Designing a minibinder for a Corynebacterium YbjN domain protein

The target is a YbjN domain-containing protein from Corynebacterium, possibly just one domain of it. The binding site spans strands, neighbouring helices and loops, mixing hydrophobic patches with polar and charged groups.

Target sequence: MQQLQPLSLDRLRKLFDKRGWEYREPTQYNSLITAFTGIGFEMKLVDSSLHFVSTVSVDDVDVSRFDEVLTWCEDYNNTHAFPSLVAMKDEKRNVSALGVAYVMPGFWKYSDQQFADHVSSAIHGITTSVRDFLSTFAPSALERLGTPPSEEK

The starting binder, a 91-residue miniprotein: NLFFDLSDEELVEALKDYAASTMKAFRKVYKNSGYDADEFLEIFIKKAVPIFLMSLGDASDEEKEEFADLMEDIFDEYYDEIKDFFKEAFN

Computed backbone of the complex, before any changes:
């Protein structure tokens, strides 16, 4: 049971099914799409590595704030082991946006427990970074994201 | 611990593959980012060791320290090779 195995989307599907986490497979063989607390994730297997990517684009963060977002991302990357943050411009919406990625290394093998712990850490790290970004640049968007109105704490 | 069985050459190849894979994660957003290739390389270097340490799982603090020292030696000795590969993959 503690066999070391390479990364695969099948392992990710099995973990999500075991945890009762919902997901979609827009192309069954290429990626899984899910959300946690309103934050969207796309997960892909690329060159044996497992990618977790989230992109955050909200109207509250005007494109004129790009240099501010860039400086913030640089500071975050320097003070946090993961994930990796990239400041972006969403030219169609004229806003500054955040790209967030975690790449789980695929050149070694993982037990099921190591895999589950890594996946959990990736989701948590990305979620935390997105919430920290919104807290700094768009607190109204964070409030909309954090809980449904009047239904949860 | 199977992670320490890799030769220096195998570890350099693994680092090159990981760098290329990391760039592909940001490929869609690259041309709108404020980062150039050198800045992405700096981010990669700073993140790689902590991410690899997390992949070691139940390794002892001593094993993690030994791995971090090995990685620092690999980056010091093979920096230009890794940099050139990363920049080629960046395009």
């Amino acid at each position: 049971m503690q066999q070391l195995q390479p990364l695969s989307l099948d392992r990710l599907r099995k973990l999500f099914d075991k945890r009762g986490w919902e997901y979609r497979e827009p192309t069954q063989y290429n990626s899984l799409i899910t959300a946690f607390t309103g934050i969207g994730f796309e997960m892909k297997l690329v060159d044996s590595s497992l990618h977790f990517v989230s992109t955050v684009s909200v109207d509250d963060v005007d494109v004129s704030r790009f240099d501010e977002v860039l400086t913030w991302c640089e500071d975050y990357n320097n003070t946090h082991a993961f994930p990796s943050l990239v400041a972006m411009k969403d030219e169609k919406r004229n806003v500054s946006a955040l790209g967030v990625a975690y790449v789980m290394p695929g050149f070694w093998k993982y037990s099921d427990q190591q895999f589950a712990d890594h996946v959990s850490s990736a989701i948590h790290g990305i979620t935390t970074s997105v919430r920290d970004f919104l807290s700094t640049f768009a607190p109204s968007a964070l409030e909309r994201l954090g809980t449904p109105p009047s239904e949860e704490k | 611990n199977l992670f320490f069985d890799l030769s220096d050459e195998e570890l350099v190849e693994a680092l090159k593959d990981y760098a290329a894979s990391t760039m592909k994660a940001f490929r869609k957003v690259y041309k709108n980012s404020g980062y150039d290739a050198d800045e992405f390389l700096e981010i990669f270097i700073k993140k790689a060791v902590p991410i690899f340490l997390m992949s070691l799982g139940d390794a002892s603090d001593e094993e993690k320290e030994e791995f971090a020292d090995l990685m620092e030696d690999i980056f010091d000795e093979y920096y230009d090779e890794i940099k050139d590969f990363f920049k080629e993959a960046f395009n």

Every structure and binding effect described here is computed, not observed. Each round makes one or two replacements in the incumbent, the best binder so far, and is compared with it.

1. What follows from changing serine 33 to asparagine? Ser33, in the binder's first helix, only grazes target Phe66, Val86 and Ala87. The modelled interaction gets much stronger, and this design becomes the incumbent. Asn33 rests against target Leu70, Val86 and Ala87 and hydrogen-bonds to the backbone of Ala87. The longer amide probably reaches a strand that serine can hardly engage, though contacts also shift elsewhere.

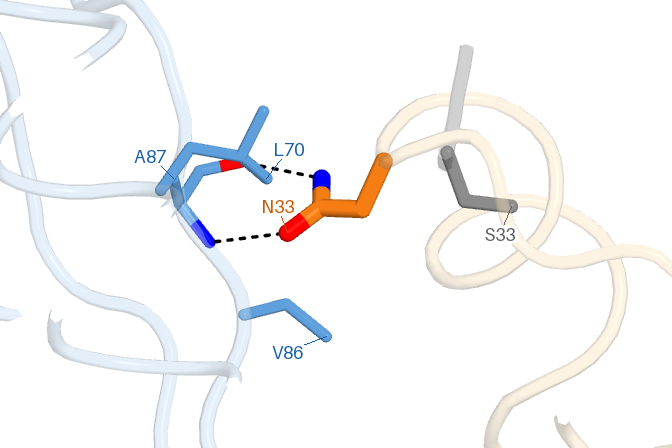
Serine 33 to asparagine near target Leu70, Val86 and Ala87, with the old binder overlaid on the new pose; close-ups show old side chains gray, new ones orange and target residues blue. The close-ups each come from a single predicted structure, whose polar contacts are dashed; the text counts only contacts that most of the models share.

2. How does the binder respond to tyrosine 18 to arginine together with valine 29 to isoleucine? Both lie in the first helix. Tyr18 lies against target Val103 and Pro105 and hydrogen-bonds to the Val103 backbone, while Val29 touches target Val86. Predicted affinity is far lower, and no reliable complex emerges. A charge beside hydrophobic residues may be costly, but this pair cannot separate the two effects.

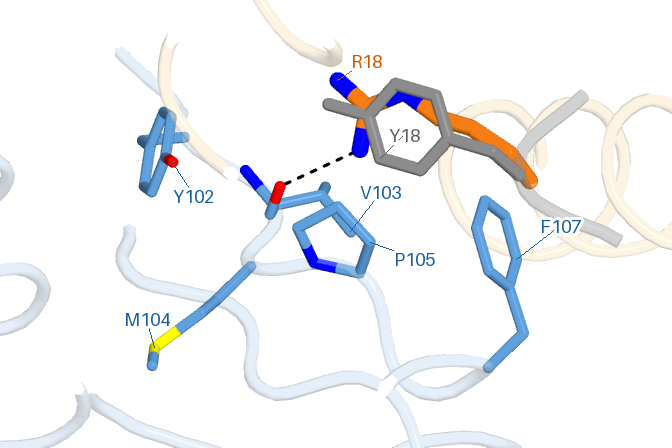
Tyrosine 18 to arginine, with target Val103, Pro105 and Phe107.

3. What about valine 29 to isoleucine alone, at that contact with target Val86? By the model, the binder is less likely to bind. Ile29 still touches Val86, so the contacts offer little explanation, though the extra carbon may fit poorly. The milder loss suggests that Arg18 adds to the damage in round 2.

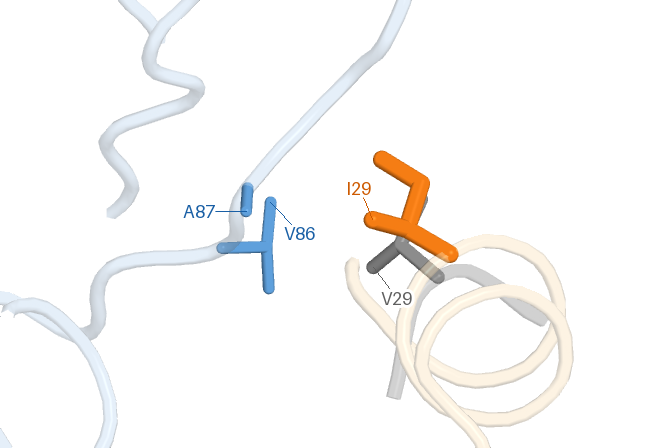
Valine 29 to isoleucine, with target Val86 and Ala87.

4. Does phenylalanine 3 to tyrosine matter? Phe3 sits in the binder's opening loop, against target Trp108. The modelled interaction gets much weaker. Tyr3 meets target Gln114 instead, so the hydroxyl may draw the ring away from its aromatic partner toward more polar surroundings.

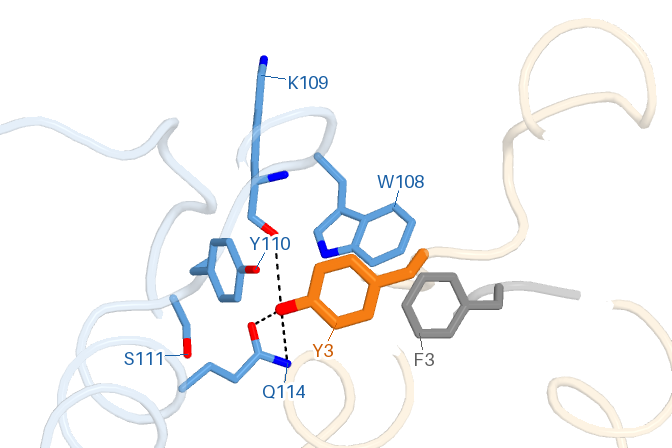
Phenylalanine 3 to tyrosine, with target Trp108 and Gln114.

5. What happens with lysine 47 to phenylalanine, in the second helix? Lys47 lies along target Asn77 and Ala81 and hydrogen-bonds to the backbone of His80, Ala81 and Pro83. The model finds binding far less likely and cannot place the binder with confidence. Lysine's amine suits a cluster of backbone carbonyls, and phenylalanine has no donor to offer them, which probably explains the loss.

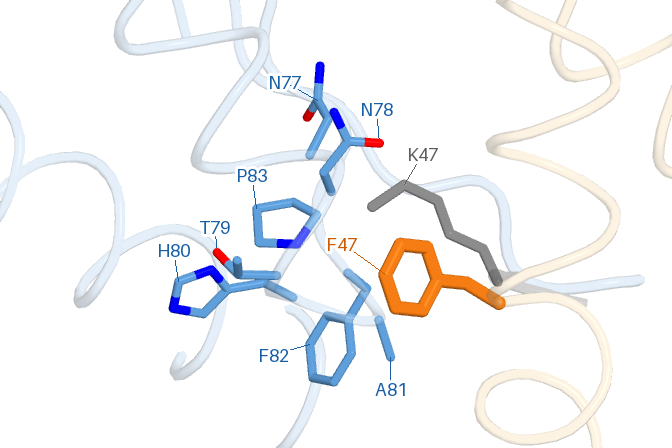
Lysine 47 to phenylalanine, with target Asn77, His80, Ala81 and Pro83.

6. Suppose glutamate 10 to arginine accompanies lysine 47 to phenylalanine? Glu10, in the first helix, just brushes target Phe107, while Lys47 holds the target loop from His80 to Pro83. Predicted affinity is again far lower, with no dependable pose. Phe47 alone does this much, so we learn only that Arg10 does not rescue it.

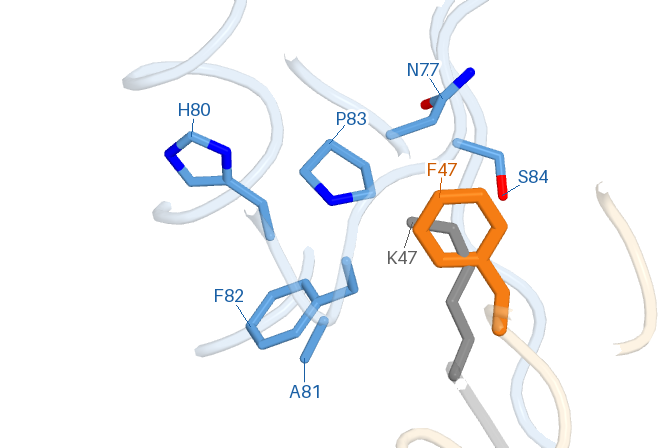
Lysine 47 to phenylalanine in the paired replacement, with target Asn77, His80, Ala81 and Pro83.

7. How does tyrosine 35 to arginine fare? From the loop after the first helix, Tyr35 touches target Glu74 and hydrogen-bonds to Asn77. Predicted affinity is higher, and the design takes over as incumbent. Arg35 forms a salt bridge with Glu74, while binder Phe26 and Ile43 pick up contacts with target Val86 and Asn77, respectively. Pairing the charges apparently outweighs the lost hydrogen bond.

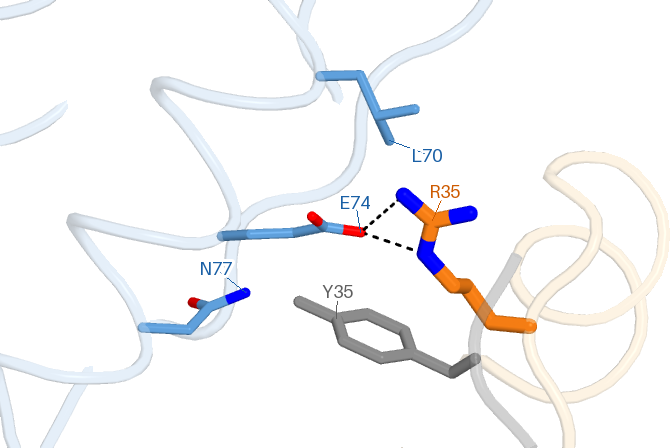
Tyrosine 35 to arginine, with target Leu70, Glu74 and Asn77.

8. What is the effect of methionine 54 to valine? Met54, in the second helix, nestles among target Phe82, Tyr102, His118 and Ser121. The modelled interaction is about as strong as before, so the incumbent stays. Val54 gives up Tyr102, keeps the others and adds Asp117. This patch seems to accept a shorter hydrophobic side chain.

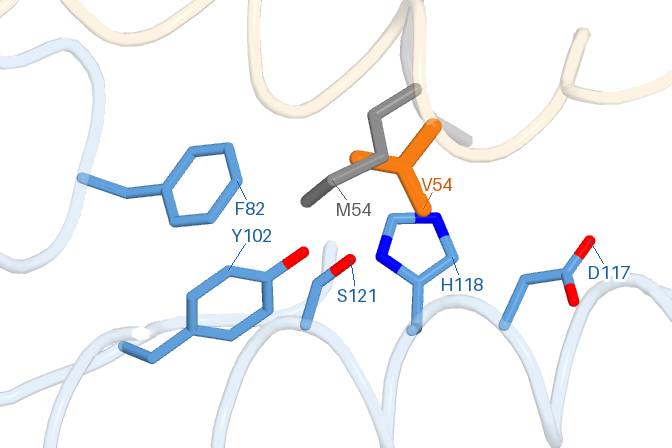
Methionine 54 to valine, with target Phe82, Tyr102, Asp117, His118 and Ser121.

9. And leucine 56 to methionine? Leu56, also in the second helix, makes only glancing contact with target Gln114. Predicted affinity hardly moves, and the replacement is not kept. Met56 finds no lasting partner on the target, consistent with a peripheral position.

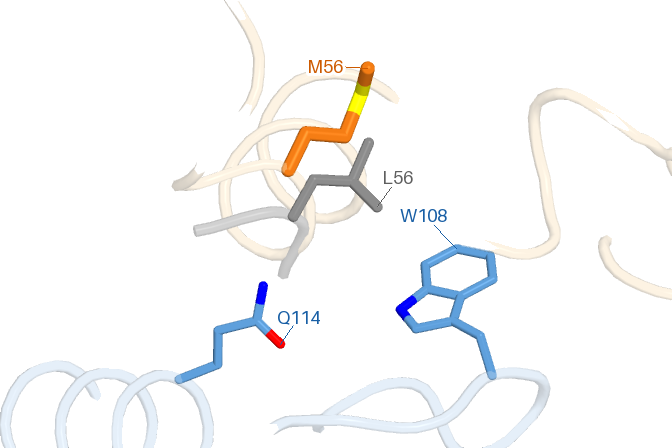
Leucine 56 to methionine, with target Trp108 and Gln114.

10. What comes of tyrosine 18 to histidine plus phenylalanine 26 to leucine? Tyr18 has its contacts with target Val103 and Pro105, and Phe26, further along the first helix, covers target Ser84, Val86 and Ala101. Binding becomes much less likely, by the model. His18 retains both neighbours but loses the hydrogen bond to Val103, and Leu26 scarcely reaches Ser84. Uncovering the strand surface is a plausible cause, although neither replacement is isolated.

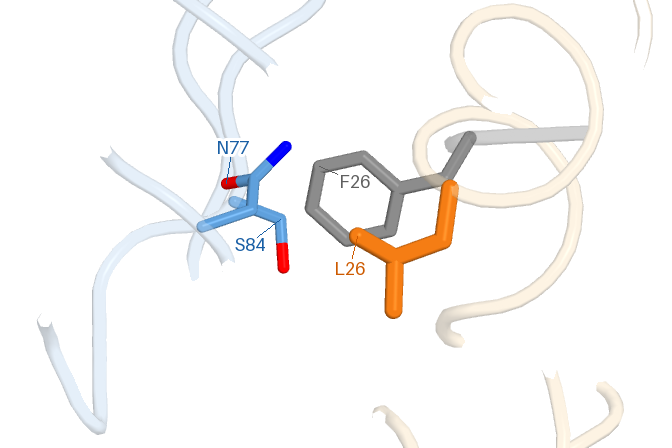
Phenylalanine 26 to leucine near target Asn77 and Ser84, with the old binder overlaid on the new pose.

11. Does charge reversal, glutamate 13 to arginine, make a difference? Glu13, in the first helix, leans on target Phe107. Predicted affinity is essentially unchanged, and the incumbent stands. Arg13 leans on the same ring, suggesting that this contact uses the side chain's carbon stem rather than its charge.

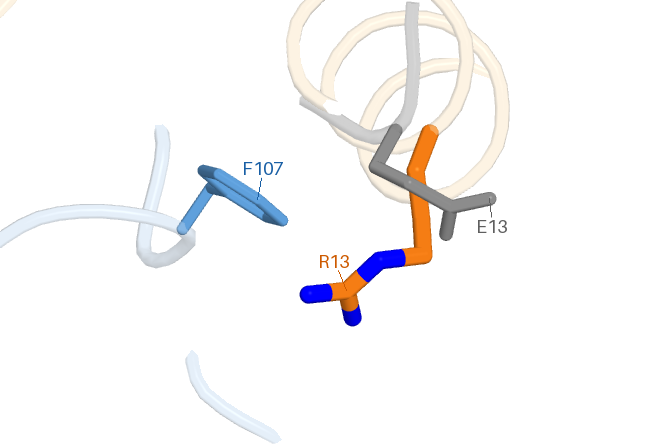
Glutamate 13 to arginine, with target Phe107.

12. How about glutamate 13 to tyrosine with isoleucine 51 to glutamate? Glu13 touches target Phe107, and Ile51, in the second helix, sits against target Tyr102 and Pro105. The modelled interaction weakens sharply, leaving no trustworthy pose. A carboxylate pressed into a hydrophobic patch is the likelier cause, but Tyr13 may contribute.

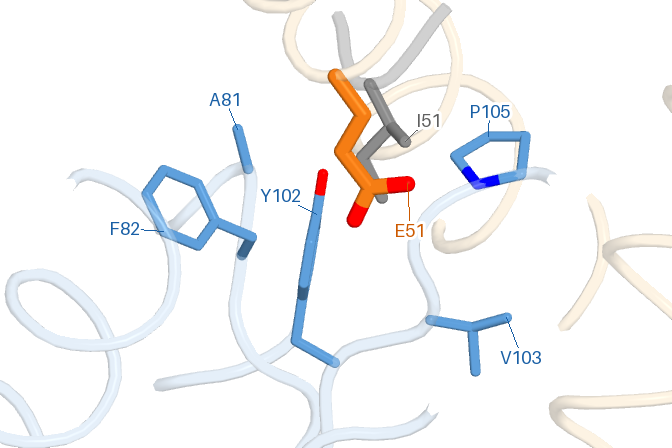
Isoleucine 51 to glutamate, with target Phe82, Tyr102 and Pro105.

13. What does phenylalanine 26 to tryptophan do where the ring covers target Ser84, Val86 and Ala101? Predicted affinity is lower. Trp26 keeps Val86 and Ala101, leaves Ser84 and reaches Gly99 and Val100. Together with round 10, this hints that the space suits a ring of phenylalanine's size.

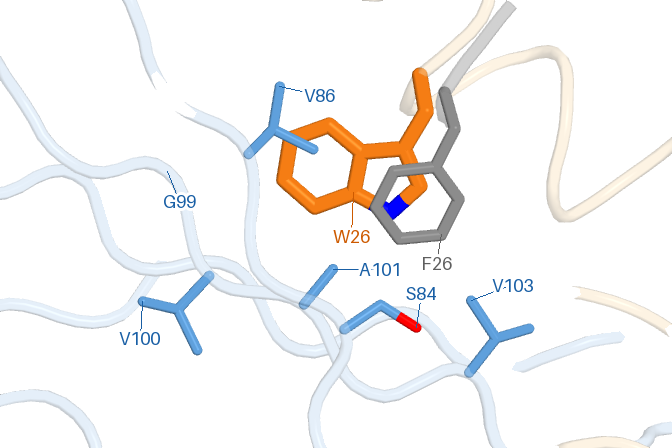
Phenylalanine 26 to tryptophan, with target Ser84, Val86, Gly99, Val100 and Ala101.

14. What if tyrosine 18 to histidine is paired with alanine 25 to leucine? Tyr18 contacts target Val103 and Pro105, while Ala25, in the same helix, is only just within reach of target His51 and Val103. The modelled interaction gets stronger, making this the incumbent. His18 touches only Val103, Leu25 settles against His51, and binder Ser55 gains a hydrogen bond to target Trp108. Leucine may fill a gap, but the gain belongs to the pair. Since His18 is tolerated here, Leu26 looks the more probable source of the loss in round 10.

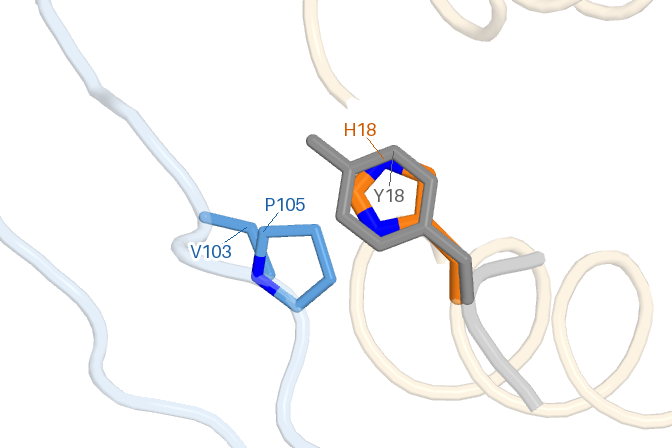
Tyrosine 18 to histidine, with target Val103 and Pro105.

15. What results from phenylalanine 52 to leucine? Phe52, in the second helix, rests on target Pro105 and Trp108. The model rates this binder far less likely to bind. Leu52 has the same partners, so the contacts alone do not explain it. A flat aromatic face may fit those rings better than a branched chain does.

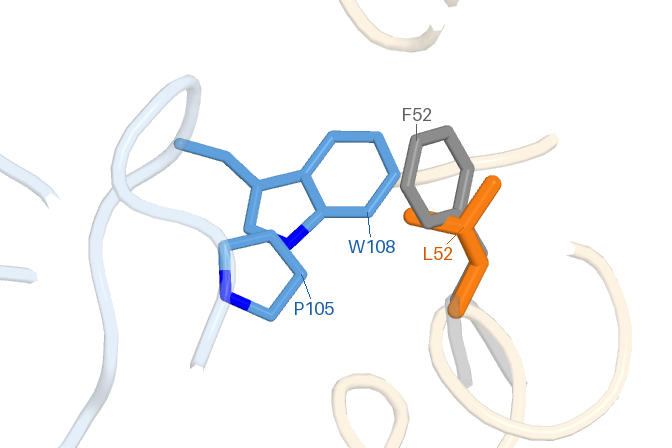
Phenylalanine 52 to leucine, with target Pro105 and Trp108.

16. How do tyrosine 30 to arginine and lysine 46 to phenylalanine act together? Tyr30, in the first helix, skims target Val86, and Lys46, in the second, hydrogen-bonds to target Asn78. Predicted affinity drops. Arg30 lies against Val86, and Phe46 against Asn78, Thr79 and His80. However, the hydrogen bond to Asn78 is gone, as are binder Asn33's bond to target Ala87 and some hydrophobic contacts of binder Phe26 and Val29. These losses probably outweigh the new packing, though neither replacement can be singled out.

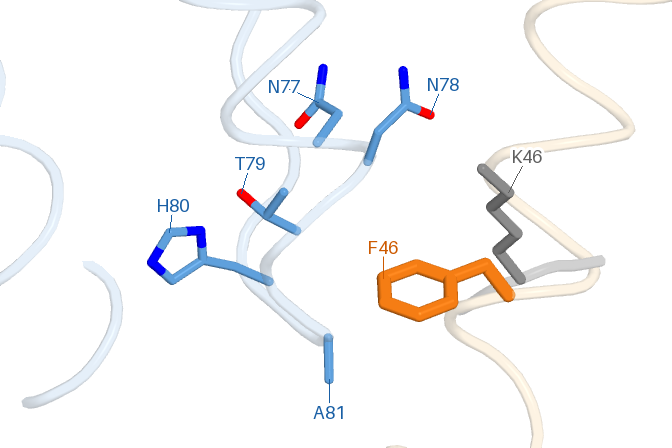
Lysine 46 to phenylalanine, with target Asn78, Thr79 and His80.

The best design overall comes from round 14 and carries His18, Leu25, Asn33 and Arg35. Its interface is confidently modelled, and its predicted affinity is far higher than the starting binder's.

Final sequence: NLFFDLSDEELVEALKDHAASTMKLFRKVYKNNGRDADEFLEIFIKKAVPIFLMSLGDASDEEKEEFADLMEDIFDEYYDEIKDFFKEAFN

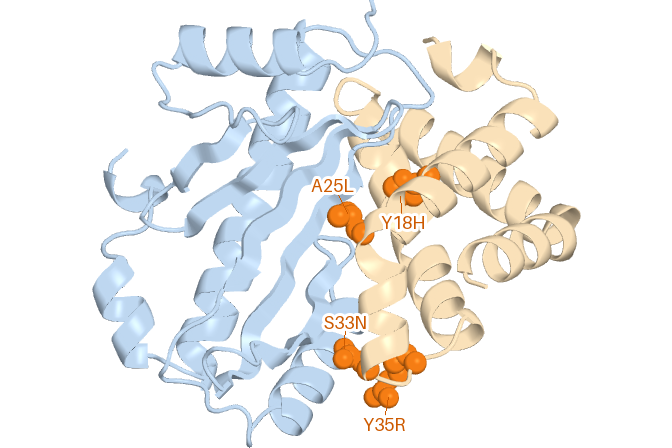
The final complex, with the target pale blue, the binder pale orange and side chains that differ from the start as orange spheres.

For this target, the predictions favor hydrophobic side chains of well-matched size. On the strands, that means binder Phe26 over target Ser84, Val86 and Ala101, Val29 beside Val86, and Leu25 against His51, the last supported only in combination with His18. Nearby, they favor binder Ile51 against target Tyr102 and Pro105, Phe52 against Pro105 and Trp108, and phenylalanine over tyrosine at position 3.

The favored polar residues each have a specific partner: binder Asn33 with the target's Ala87 backbone, Arg35 with Glu74, Lys47 with the backbone of His80, Ala81 and Pro83, and probably Lys46 with Asn78. Binder positions 13, 54 and 56 tolerate the single replacements tried. The predictions argue against putting phenylalanine at 47, resizing Phe26, enlarging Val29 or removing the ring at 52, and, less certainly, against charges at 18 and 51.